Antibody Fv variants against a Balneolaceae RelE toxin

The surface covered by this antibody Fv was a largely helical patch, rich in arginine and lysine, on RelE, the mRNA-degrading toxin of the RelBE toxin-antitoxin system from Balneolaceae. All structures and outcomes here were computed, and no affinity was measured.

Target sequence: MKIIYAISFKKDLSKINDRNTRQQIKRAIQKAKKVDDFKKITNIKSIKGEKNAFRLRAGDYRIGLYLHEDTLELVRVAHRKDIYRLFP

Starting Fv: VH: QVQLVQSGAEVKKPGASVKVSCKASGYTFTDYWMQWVRQAPGQGLEWMGEINPKNGNTEYTENFKDRVTMTRDTSTSTVYMELSSLRSEDTAVYYCARTDQGLPGKEAFDVWGQGTLVTVSS VL: DIQMTQSPSSLSASVGDRVTITCGASENILKFLNWYQQKPGKAPKLLIYGASKLEDGVPSRFSGSGSGTDFTLTISSLQPEDFATYYCQNTYLSPLTFGQGTKVEIK

Modelled complex:
Amino acid sequence: MKIIYAISFKKDLSKINDRNTRQQIKRAIQKAKKVDDFKKITNIKSIKGEKNAFRLRAGDYRIGLYLHEDTLELVRVAHRKDIYRLFP
Amino acid sequence: QVQLVQSGAEVKKPGASVKVSCKASGYTFTDYWMQWVRQAPGQGLEWMGEINPKNGNTEYTENFKDRVTMTRDTSTSTVYMELSSLRSEDTAVYYCARTDQGLPGKEAFDVWGQGTLVTVSS
Amino acid sequence: DIQMTQSPSSLSASVGDRVTITCGASENILKFLNWYQQKPGKAPKLLIYGASKLEDGVPSRFSGSGSGTDFTLTISSLQPEDFATYYCQNTYLSPLTFGQGTKVEIK
């Protein structure tokens, strides 16, 4: 899958001080990048009432993204308790 | 006084294993991750991996993941690094160092052991 | 993996000189960079963490600057005890890679 990083995602990521958390986020993105079909991505959930919006799990964190054909637009990243307020 | 004391120098033959100990004192052992770094003669520093002494979780570099095992004993505040299938290229000084990953913004190897020379020769 | 590249590999300087060592990261590591000093036969000693924060007990002639991919360690007035090899280190992502080292010698 192709990956686009929104400015908001980069800003969110820069606030994460825990290296293990950053590593888990990187691994989740790399795993999604390696598959050739969105349907093969595990640990992802659709968002009720939103077309093409999803949350990808990275440990206790969630990556809010939009799917555009073969491209994932990463928009936000936050702790699972906070992501629902930030994305979509 | 915060201190890391390592086991003594070792001489090994190719194909053998070595187990280096690192005993911590002067602080709460489980509050700091333990790092292992090696340095071949005349060379720079190479990070090998780390262990969380609270739960025993480890991470190793790709170069070592098939040959290295890190363990800990919380009752003695000691971390062990075992390197198997030794080669002459493994001749180095092996350091342990601690890192406070519980405090945001400081991830630094602030206390180091004295180092353990491991010599691998035929 | 994030590669750390130091420059120069070695330098000679006189007591009292201003010494500058650079460290480049192969990708953006924000401010997650440390500096260490190592004297022959000794373990490394932490000087600077978080790119610019001075470790307790380290002389104020040492300073660090930079963010992203370009970092600098400065010794404002070199002292005889500053003969050592200096290493930068990435702590942004594993592996926690070190630069190759910069050896500082007295003229």

Numbering is sequential along each chain. At the start, heavy-chain glutamates formed salt bridges with target R19 and R27, while light-chain CDR-L1 and CDR-L3 met target S14, R19, R22, Q23 and K26. Each variant was built on and compared with the current lead, initially this Fv.

Light-chain L96W enlarged a CDR-L3 leucine that lay against target R19. It ranked far lower, and the complex could not be modelled with confidence. The indole may have been too bulky for the space beside the arginine.

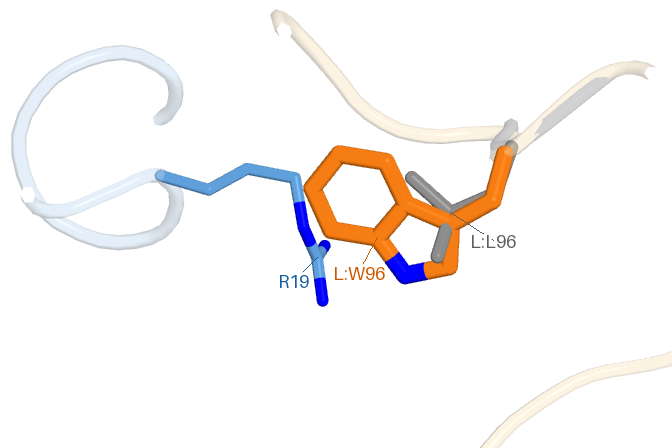
Light-chain L96W near target R19, with the old side chain gray, the new one orange and target residues blue. Only one of the repeated predictions is pictured each time, with dashes for its possible hydrogen bonds; the text goes by what most predictions agree on, which may be fewer bonds.

Heavy-chain K54E/E107I changed a CDR-H2 lysine with no lasting target contact and a CDR-H3 glutamate that packed and formed a salt bridge with target R19. The pair was predicted to be very harmful, and no reliable pose emerged. Losing an acid beside the arginine was a plausible cause, though K54E was not tested separately.

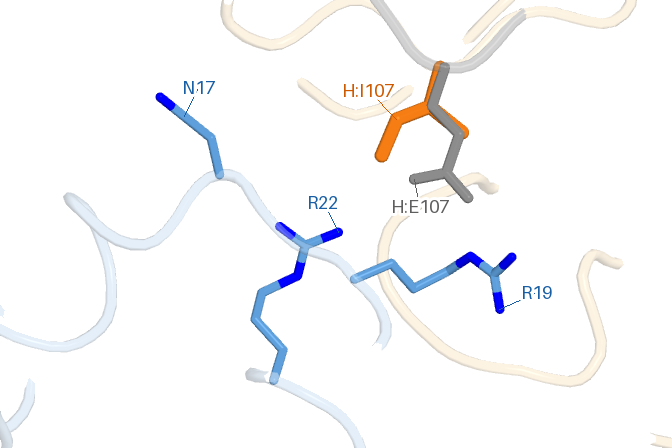
Heavy-chain E107I with target N17, R19 and R22.

Heavy-chain E59A and light-chain T91V replaced a CDR-H2 glutamate paired with target R27 and a CDR-L3 threonine whose backbone hydrogen-bonded to target R22. The variant outperformed the start in silico and became the current lead. A59 made no consistent contact, and V91 kept the hydrogen bond, which needs no particular side chain. The R27 salt bridge thus seemed dispensable, but the contacts did not explain the gain.

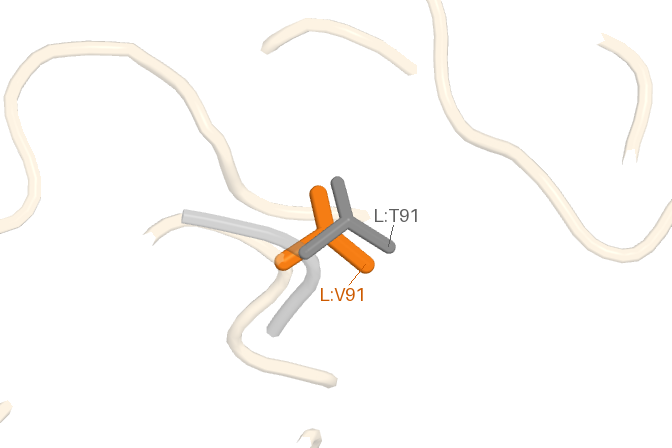
Light-chain T91V, with no target residue close enough to be drawn.

Heavy-chain E107W was combined with light-chain F32W/S94D. E107 had paired with target R19, F32 in CDR-L1 had rested on target R22, and S94 in CDR-L3 had hydrogen-bonded to target R19 and Q23. The combination was far inferior by the score, and its placement was uncertain. Two added indoles may have crowded the arginines just as a salt bridge was removed.

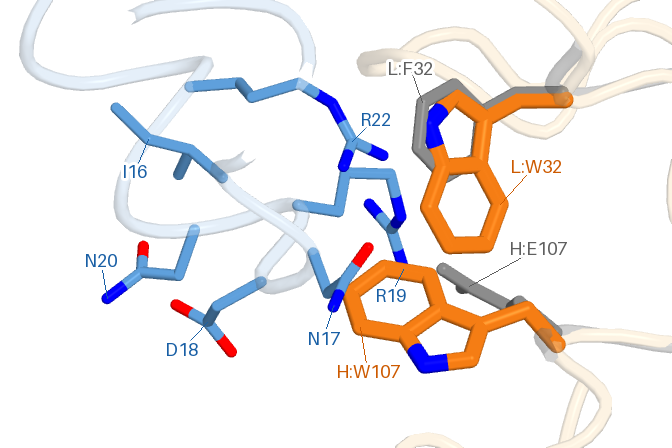
Heavy-chain E107W and light-chain F32W around target N17, R19 and R22.

Light-chain Y92W altered a CDR-L3 tyrosine that packed against target R22 and hydrogen-bonded to it through the backbone. It was predicted to diminish binding greatly, with no dependable pose. The larger ring perhaps fitted poorly among the neighbors it had in this lead.

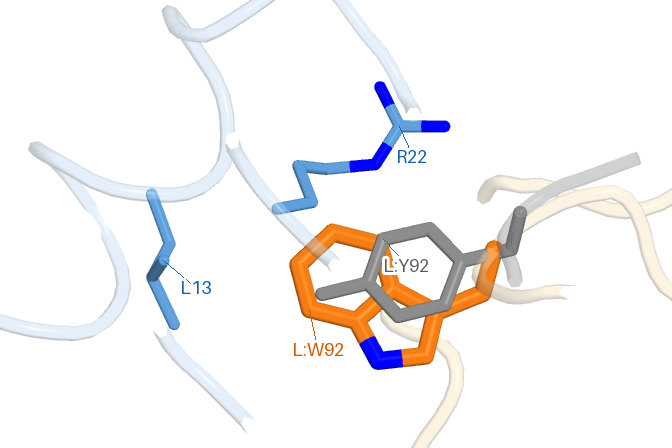
Light-chain Y92W beside target L13 and R22.

Light-chain L93M exchanged the CDR-L3 leucine lying across target R22, Q23 and K26. This variant ranked much lower and could not be placed confidently. Branched leucine may have fitted the aliphatic stems of those side chains better than flexible methionine.

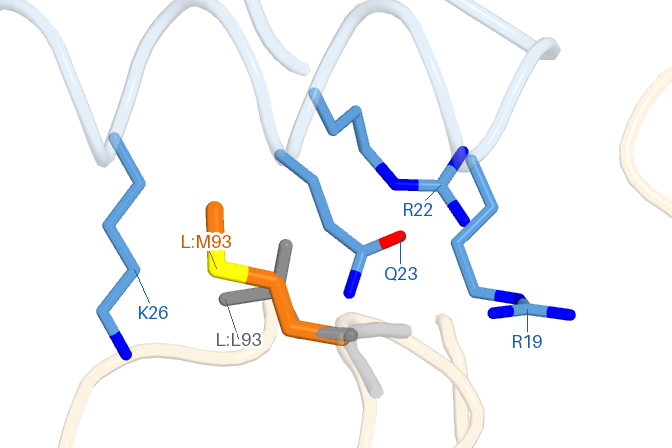
Light-chain L93M among target R19, R22, Q23 and K26.

Light-chain L30Y put an aromatic ring in place of a CDR-L1 leucine that touched target S14. It underperformed badly in silico. With no trustworthy pose, there were no contacts to explain why.

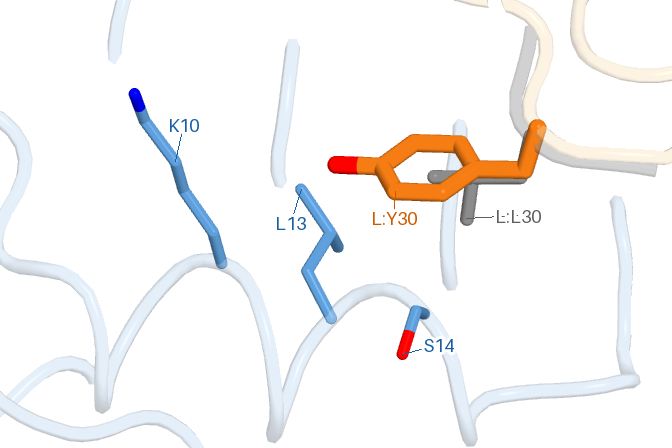
Light-chain L30Y near target K10, L13 and S14.

Heavy-chain E107D came with light-chain L30W/K31F, shortening the acid at target R19, enlarging the leucine at target S14 and replacing a lysine that had no regular contact. The set was predicted to boost binding and became the current lead. The pose shifted, with W30 covering target Y5, F9, K10 and L13 and D107 forming salt bridges to both R19 and R22. F31 made no stable contact. Heavy-chain Q101 now packed on target N17 and light-chain F32 on L13 and S14, while light-chain S94 lost its hydrogen bonds. Burying a hydrophobic patch and pairing with a second arginine could both have helped, though this comparison could not separate them.

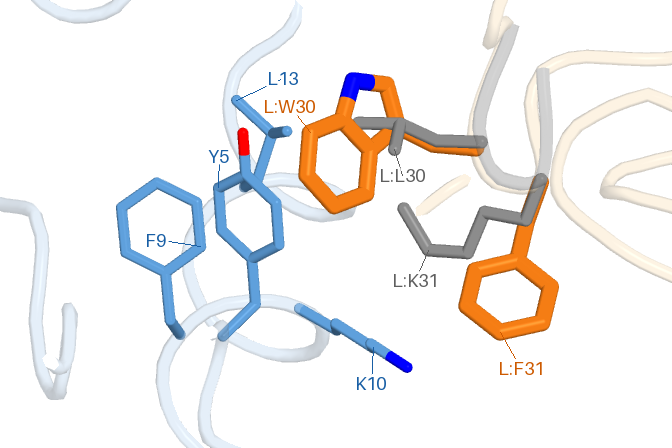
Light-chain L30W/K31F with target Y5, F9, K10 and L13.

Light-chain Y92W was tried on this lead, where the tyrosine still had its packing and backbone hydrogen bond with target R22. It ranked higher and was carried forward. W92 kept both interactions and also reached target L13. Light-chain F31 settled against target K10 and S14, while F32 left S14. The shifted pose had probably put L13 within the indole's useful reach, which would explain how the same mutation fared so differently in two backgrounds.

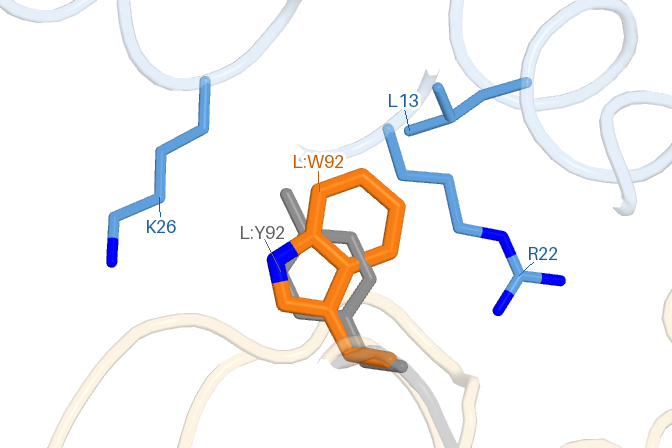
Light-chain Y92W with target L13, R22 and K26.

Light-chain W30A removed the ring covering target Y5, F9, K10 and L13. It was predicted to be strongly harmful. The alanine only grazed target S14, and light-chain F31 lost K10. Heavy-chain Q101 no longer packed on target N17, and heavy-chain G105 traded a backbone hydrogen bond with S14 for one with N17. A few other new contacts did not compensate, suggesting that W30 anchored the arrangement.

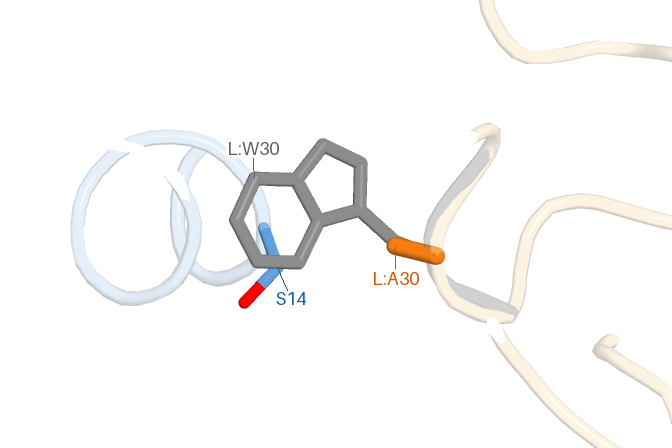
Light-chain W30A near target S14.

Light-chain W30E/L93E placed acids at the tryptophan over the target's Y5, F9, K10 and L13 and the leucine over its R22, Q23 and K26. The variant was markedly inferior by the score, and its pose was unresolved. Despite the basic residues nearby, charge apparently could not replace nonpolar packing at one or both sites.

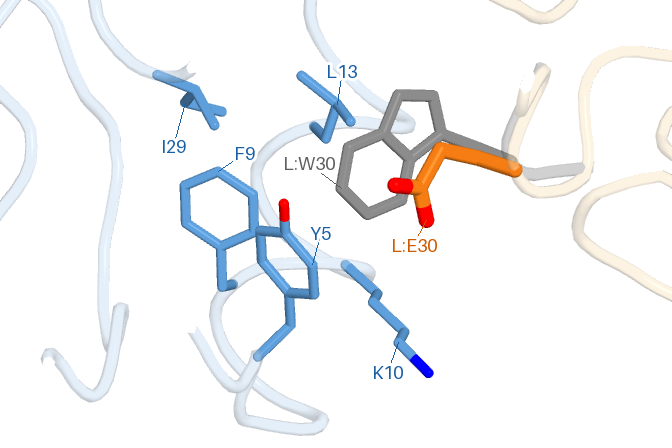
Light-chain W30E with target Y5, F9, K10, L13 and I29.

Heavy-chain Q101K was joined by light-chain V91M/S94A. Q101 in CDR-H3 had packed and hydrogen-bonded with target N17, V91 had made backbone hydrogen bonds to target R19 and R22, and S94 had only brushed R19. The variant ranked lower. K101 kept the hydrogen bonds but lost the packing and brought a positive charge close to R19. M91 retained only the bond to R22, and A94 remained marginal. Repulsion was a likely contributor, although it was not isolated.

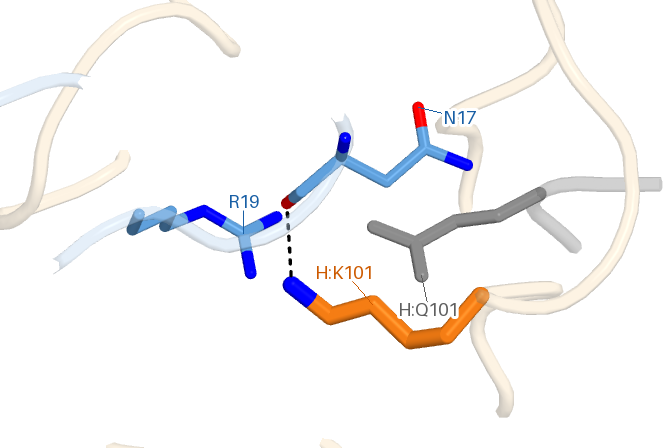
Heavy-chain Q101K beside target N17 and R19.

Heavy-chain T99L/L103R changed two CDR-H3 residues, a threonine that skimmed target R19 and a leucine with no persistent target contact. The pair was predicted to be helpful and became the current lead. L99 still only skimmed R19, and R103 found no steady partner. The contacts left the gain unexplained, though an effect on loop shape was possible.

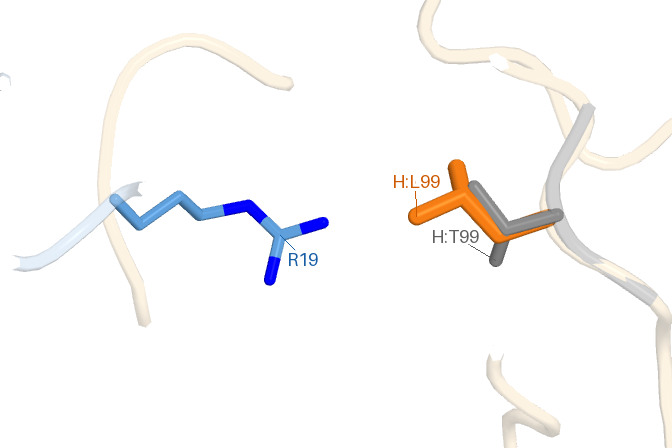
Heavy-chain T99L near target R19.

Light-chain W30I substituted a smaller, branched hydrophobe for the tryptophan on target Y5, F9, K10 and L13. It underperformed the current lead in silico. I30 reached Y5 and K10 but not F9 or L13, and the pose moved. Heavy-chain E50 lost its salt bridge with target R19, heavy-chain Q101 shifted from N17 toward R19 and R22, and heavy-chain W33 met Q23. Isoleucine seemed too small to span the patch.

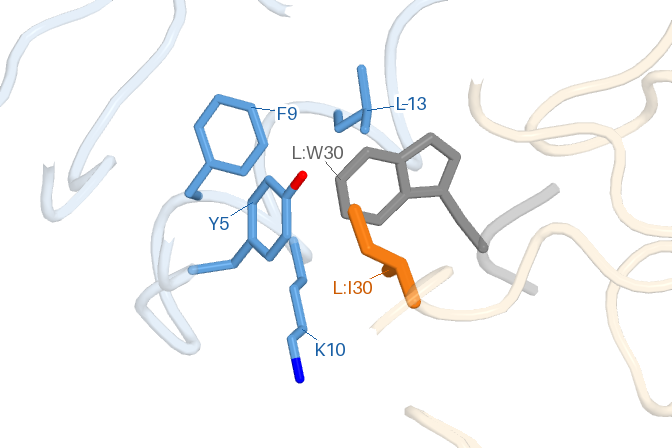
Light-chain W30I with target Y5, F9, K10 and L13.

Heavy-chain D107Y and light-chain L96Q replaced the aspartate paired with target R22 and the leucine against target R19. Together they were predicted to diminish binding sharply. Y107 packed on target N17 and R22 without a salt bridge, Q96 made no lasting contact, and heavy-chain Q101 lost its hydrogen bond to the N17 backbone. Either the missing charge or the missing leucine could have been responsible.

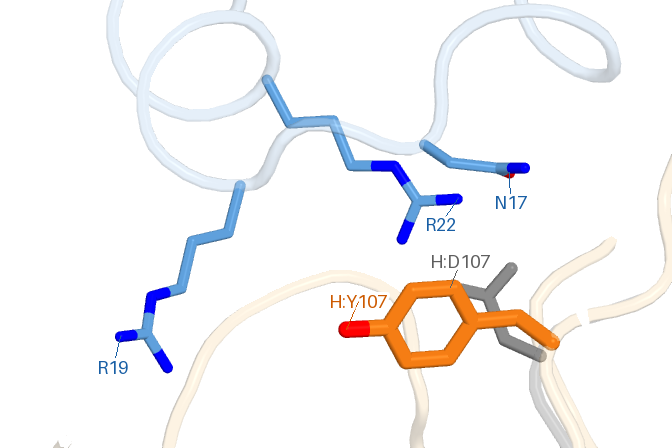
Heavy-chain D107Y among target N17, R19 and R22.

Heavy-chain A59E and light-chain K53N changed CDR-H2 and CDR-L2 residues that had no regular contact with the target. The variant was inferior by the score. Neither new residue engaged the target, so the restored glutamate did not recover its salt bridge with R27. The contacts offered no reason for the decline.

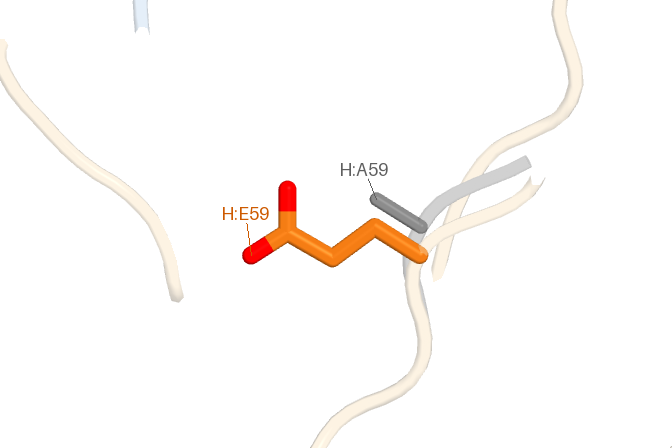
Heavy-chain A59E, with no target residue near enough to be drawn.

The best design carried heavy-chain E59A/T99L/L103R/E107D and light-chain L30W/K31F/T91V/Y92W. It ranked far higher than the start, and its interface was predicted with confidence.

Final Fv: VH: QVQLVQSGAEVKKPGASVKVSCKASGYTFTDYWMQWVRQAPGQGLEWMGEINPKNGNTAYTENFKDRVTMTRDTSTSTVYMELSSLRSEDTAVYYCARLDQGRPGKDAFDVWGQGTLVTVSS VL: DIQMTQSPSSLSASVGDRVTITCGASENIWFFLNWYQQKPGKAPKLLIYGASKLEDGVPSRFSGSGSGTDFTLTISSLQPEDFATYYCQNVWLSPLTFGQGTKVEIK

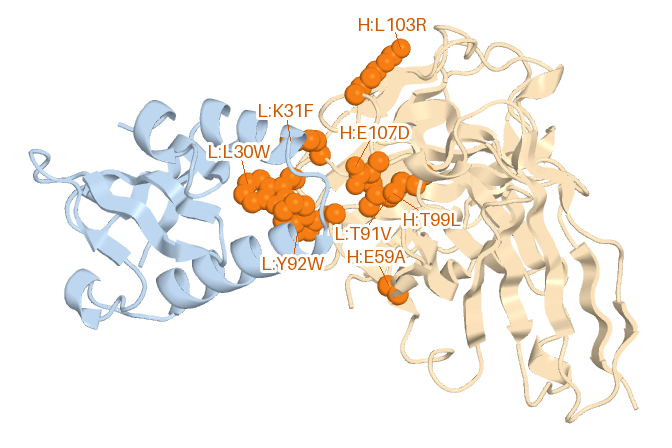
The whole final complex, with the target pale blue, the binder pale orange and side chains that differ from the start as orange spheres.

The predictions favored broad nonpolar cover for target Y5, F9, K10 and L13, best supplied by tryptophan at light-chain 30, with light-chain F31 alongside on K10 and S14. With these in place, they favored light-chain W92 spanning target L13 and R22. Light-chain F32 and the backbones of light-chain 91 and 92 also held R22. Leucine was preferred at light-chain 93, across target R22, Q23 and K26, and at light-chain 96, against R19.

Around that packing, the favored design set acids against the target's basic residues: heavy-chain E50 at R19, heavy-chain D107 at R22 and light-chain E27 at K26. Neutral heavy-chain Q101 met target N17, and the heavy-chain G105 backbone met S14. The predictions argued against shrinking light-chain W30 or changing either leucine. They also disfavored, though only in combined mutations, removing the acid at heavy-chain 107, bringing lysine close to target R19 and trading nonpolar contacts for charges.